The target is a DUF4428 domain-containing protein from Eubacteriales.

Target sequence: MAGNCDLCGEKLGFRKFHCQDGVVCKKCYAIVSNGFSETIAKKTLAELKKTYEANAVPIDLGEDGFVVTRKIKPFLLIDEQNKKFCISGNPTVSKEYSRPEIYHYDDLMAYMLVCDPELTPEELVHLKEDKKTVKVIKKLKVRLKIRGVGIKDIVVLSSPVRSSTFAFRKSYQLAMDIMRELNAIHEA

Starting minibinder sequence: GLAEEVKSLIKEIIEASRRGDEEEALKAARKLFKLLIEYPEAREAAFEYLKTVSEEDIDRIMYIVFKLWPQNPANEEGAHIMASVIFKVIEAQ

All structures and binding outcomes here are computed predictions, and none comes from an experiment.

The first variant is D59F, in binder helix 4, where Asp59 rests against Met109 on a target strand. The substitution is predicted to be neutral, so the starting sequence remains the working design. Phe59 still meets target Met109, but the binder shifts, gaining some contacts and losing others, which may cancel out.

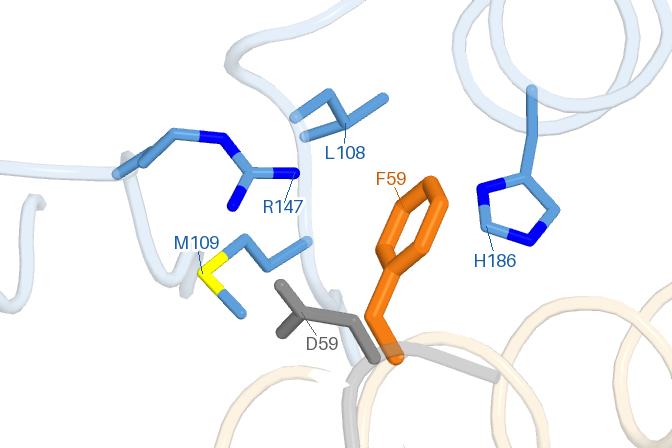
D59F with the old binder overlaid on the new pose, showing the old side chain in gray, the new one in orange, and target Leu108, Met109, Arg147 and His186 in blue. These views use one predicted model apiece and draw its polar contacts as dashes; the text counts only contacts that most of the models share.

A83F enlarges a helix 5 alanine that only grazes target Met112. This variant is a poorer predicted binder and is set aside. The new ring lies against target Ala110, while binder Phe87 loses contact with target Ala110 and Tyr111, suggesting that the two rings compete for space.

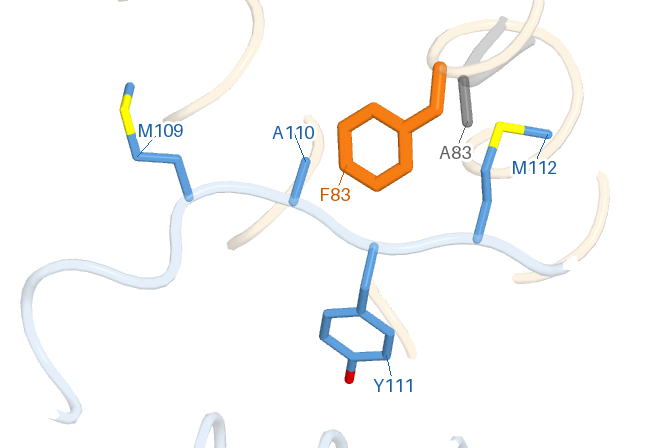
A83F beside target Met109, Ala110, Tyr111 and Met112.

E91D shortens the helix 5 glutamate that forms a salt bridge with target Arg143. It is predicted to be strongly deleterious, and Glu91 stays. The variant cannot be placed reliably on the target. Since the charge is unchanged, the shorter reach is the likely cause.

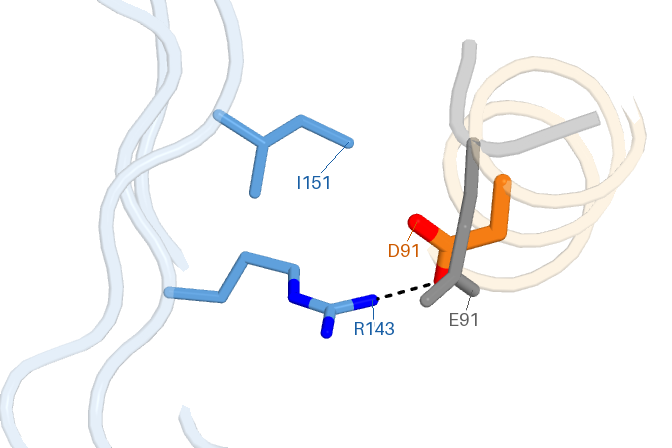
E91D with target Arg143 and Ile151.

In helix 4, F66M replaces a ring that lies against target Ala110 and Tyr111, at a position that also makes a backbone hydrogen bond with target His186. The result is a better predicted binder and becomes the working design. Met66 keeps these contacts. Elsewhere, binder Asp59 pairs with target Lys145 and binder Trp69 reaches target Tyr111 and Met112, although some other contacts lapse. The flexible methionine may let the helix settle more comfortably against the strand.

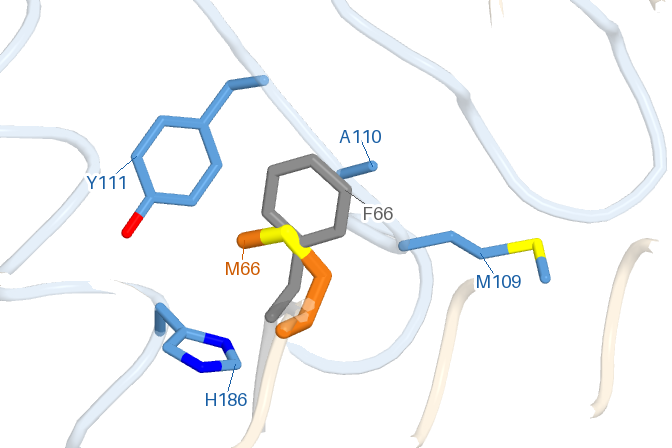
F66M among target Met109, Ala110, Tyr111 and His186.

I81H changes a helix 5 isoleucine that has no consistent contact with the target. The predicted effect is neutral, and the working design keeps Ile81. The histidine only brushes target Thr120, probably too lightly to matter.

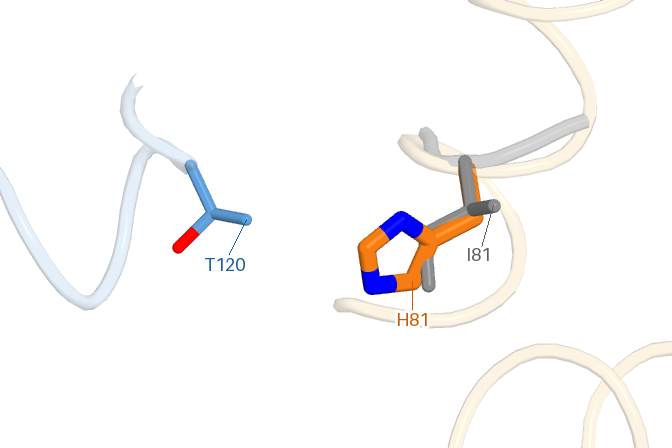
I81H near target Thr120.

E77V removes a negative charge from helix 5 that sits close to another, target Glu122. The substitution is predicted to be deleterious and is not kept. Val77 hardly reaches that glutamate, and binder Gln71 and Pro73 lose their respective contacts with target Asn183 and Met176. Relieving repulsion would normally help, and the local contacts do not explain the result.

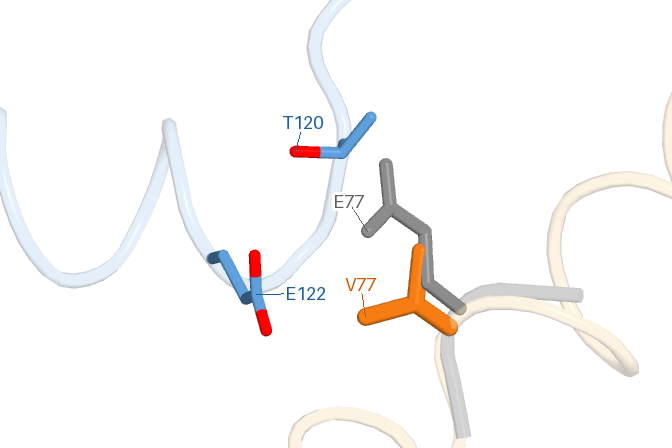
E77V with target Thr120 and Glu122.

M62L alters a helix 4 methionine that touches target Ala110. It is predicted to be neutral, so Met62 stays. Leucine touches both Ala110 and Lys145 of the target, but binder Gln71 loses its hydrogen bonds to target Asn183 and Glu187, so gains and losses may balance.

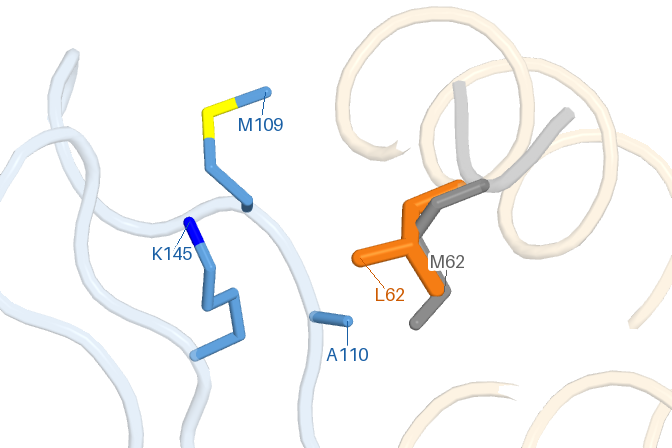
M62L beside target Met109, Ala110 and Lys145.

F87Y adds a hydroxyl to a helix 5 ring nestled among target Ala110, Met112, Arg143, Leu144, Lys145 and Ile151. The variant is a far poorer predicted binder and is dropped. No dependable model of the complex emerges. The pocket, formed by nonpolar residues and probably the carbon stems of the charged ones, seems to lack room or a partner for a buried hydroxyl.

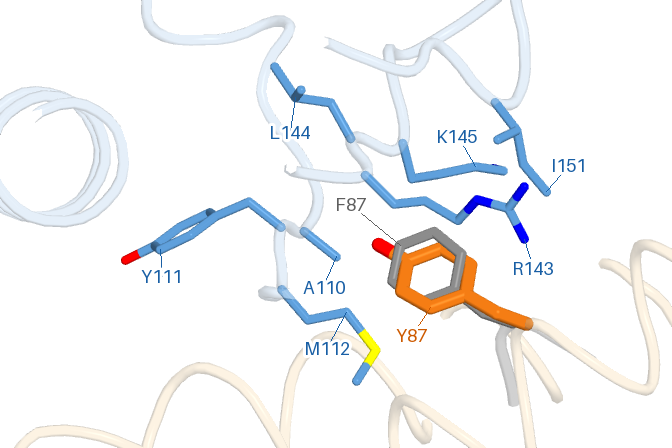
F87Y overlaid on the earlier design's pose, with target residues including Met112, Arg143, Lys145 and Ile151.

E91D is now made in the design carrying Met66, where binder Glu91 still pairs with target Arg143. It is predicted to be deleterious, and glutamate is retained. This time Asp91 keeps the salt bridge, but binder Gln71 and Pro73 lose target contacts. Holding the pair together with a shorter side chain may pull the binder away elsewhere.

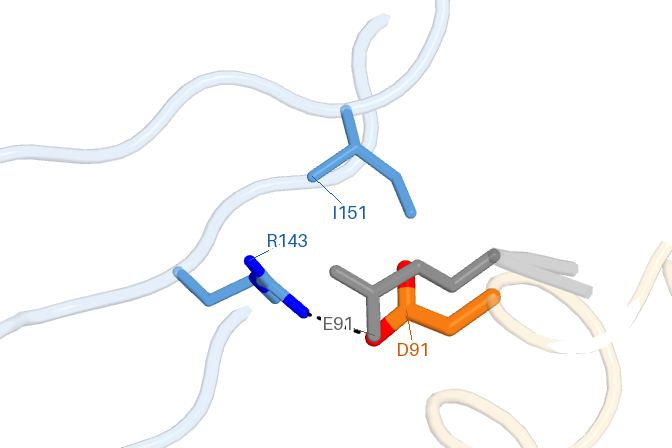
E91D in the Met66 design, with target Arg143 and Ile151.

A83L puts leucine in place of the helix 5 alanine that just brushes target Met112. This substitution is predicted to be strongly beneficial and enters the working design. Leu83 sits against target Met112, as binder His80 now does too, while binder Trp69 gives up that contact. Leucine probably fills a hydrophobic gap that alanine leaves open and that the rigid phenylalanine, tried in the starting design, fits poorly.

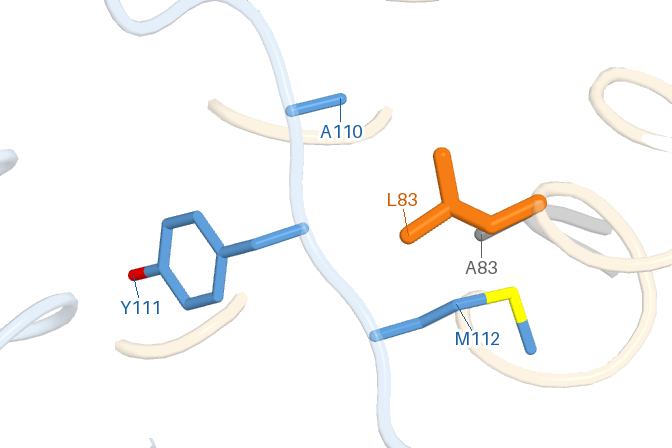
A83L beside target Ala110, Tyr111 and Met112.

D59S+M62W+W69L+K88F spans both contacting helices. In helix 4, Asp59 touches target Met109, Met62 meets target Ala110 and Lys145, and Trp69 lies on target Tyr111 and Met179. In helix 5, Lys88 forms a salt bridge with target Glu118. The combination is a much poorer predicted binder and is discarded. Its placement on the target is too uncertain to assign contacts. Crowding at position 62, lost ring contacts at 69 or the missing charge pair could each contribute, but none is isolated.

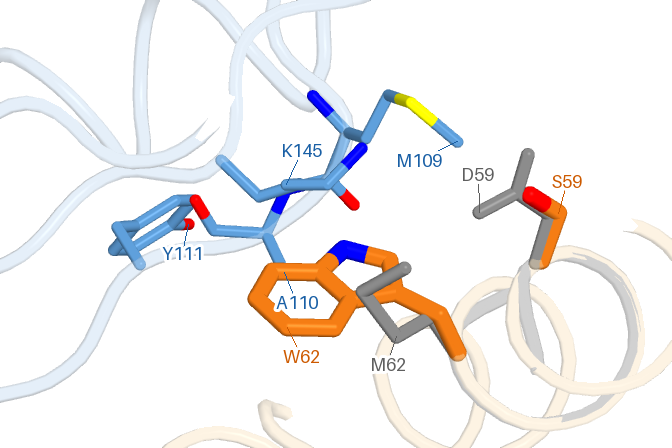
M62W and D59S overlaid on the earlier design's pose, with target Met109, Ala110, Tyr111 and Lys145.

In K11N+M62I+P70R+I81H, binder Lys11 (helix 1) and Ile81 (helix 5) have no lasting target contact. In helix 4, Met62 touches target Ala110 and Lys145, and Pro70 rests on target Asn183 and His186. Together the substitutions are predicted to be beneficial, and all four are carried forward. Arg70 hydrogen-bonds to target Asn183 and forms a salt bridge with target Glu187. Ile62 meets target Met109, His81 grazes target Thr120, and binder Asn11 stays out of contact, while Met66 loses its backbone hydrogen bond with target His186. The arginine's polar contacts are a plausible source of the gain, but its effect cannot be separated from the others.

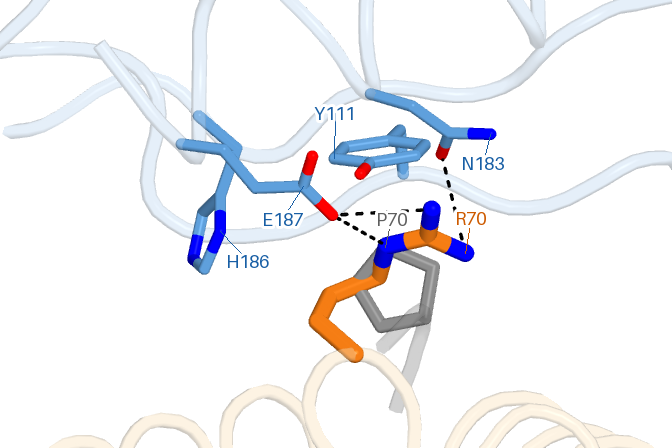
P70R with target Tyr111, Asn183, His186 and Glu187.

I62Y+S84W+I90F+E91Y introduces four aromatic side chains. Beforehand, Ile62 in helix 4 touches target Met109. In helix 5, Ser84 meets target Met112, Ile90 lies against target Lys145 and Ile151, and Glu91 pairs with target Arg143. This set is predicted to be strongly deleterious, leaving the working design unchanged. No bound arrangement can be modelled with confidence. Added bulk and the loss of the salt bridge are likely causes, though no single substitution can be blamed.

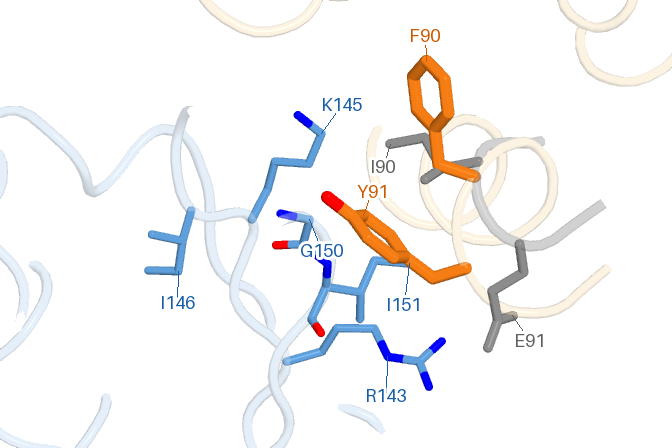
E91Y and I90F overlaid on the earlier design's pose, with target residues including Arg143, Lys145 and Ile151.

M66W changes the helix 4 methionine that contacts target Ala110, Tyr111 and His186. The variant is a poorer predicted binder, so Met66 stays. Trp66 touches and hydrogen-bonds to target His186 but leaves the two strand residues, and binder Arg70 loses its hydrogen bond to target Asn183. Taken with F66M, this suggests that a flexible chain suits the site better than a ring.

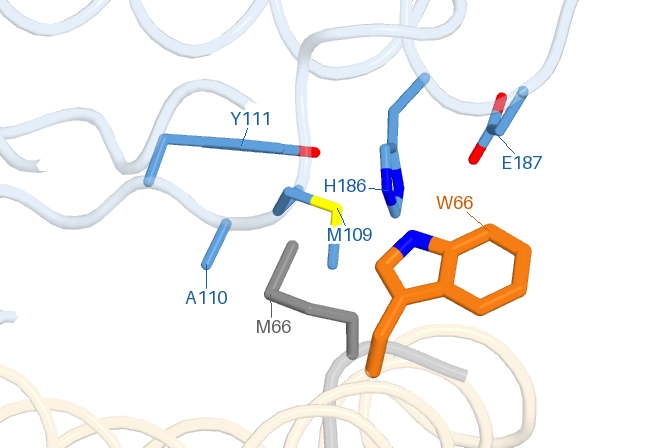
M66W among target Met109, Ala110, Tyr111, His186 and Glu187.

S84G removes the small helix 5 side chain that rests on target Met112. It is predicted to be neutral, and Ser84 is kept. Glycine makes only glancing contact with that methionine, which implies that the serine contributes little here.

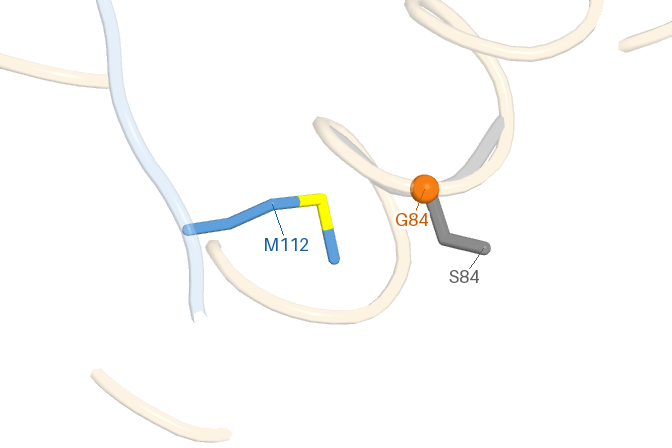
S84G beside target Met112.

The best design overall carries K11N+M62I+F66M+P70R+I81H+A83L and is a far better predicted binder than the starting sequence.

Final sequence: GLAEEVKSLINEIIEASRRGDEEEALKAARKLFKLLIEYPEAREAAFEYLKTVSEEDIDRIIYIVMKLWRQNPANEEGAHHMLSVIFKVIEAQ

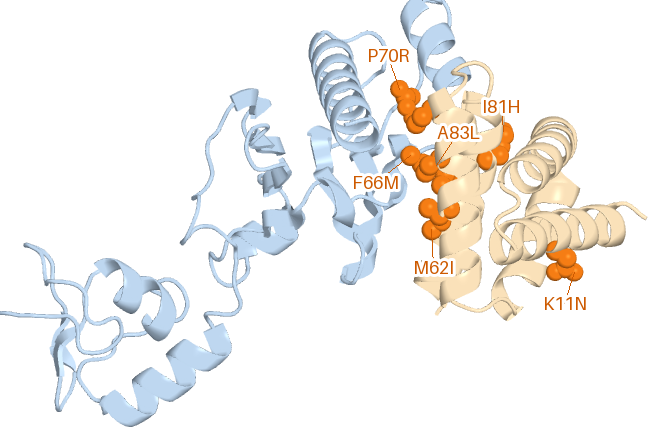
The whole final complex, with the target in pale blue, the binder in pale orange and the side chains that differ from the start as orange spheres.

Against this target, the predictions favor a binder whose helices 4 and 5 cover the strand surface with well-fitted nonpolar side chains. The clearest preferences are leucine at binder position 83 against target Met112, flexible methionine at 66 against target Ala110, Tyr111 and His186, and phenylalanine at 87 in the pocket bounded by target Met112, Arg143, Leu144, Lys145 and Ile151. Binder Ile62, Trp69 and Ile90 extend this patch, although their individual contributions are not established.

Around that patch, the predictions favor glutamate at binder position 91, long enough to reach target Arg143 comfortably. The best design also pairs binder Asp59, Arg70 and Lys88 with target Lys145, Glu187 and Glu118, respectively, though none of these pairs is shown to be essential. Binder positions 59, 62, 81 and 84 each tolerate the single substitution tried there.

The predictions argue against aromatic rings at binder positions 66 and 83, a hydroxyl on the ring at 87, a shorter acid at 91, valine in place of Glu77 despite the nearby like charge, and several bulky substitutions at the interface at once.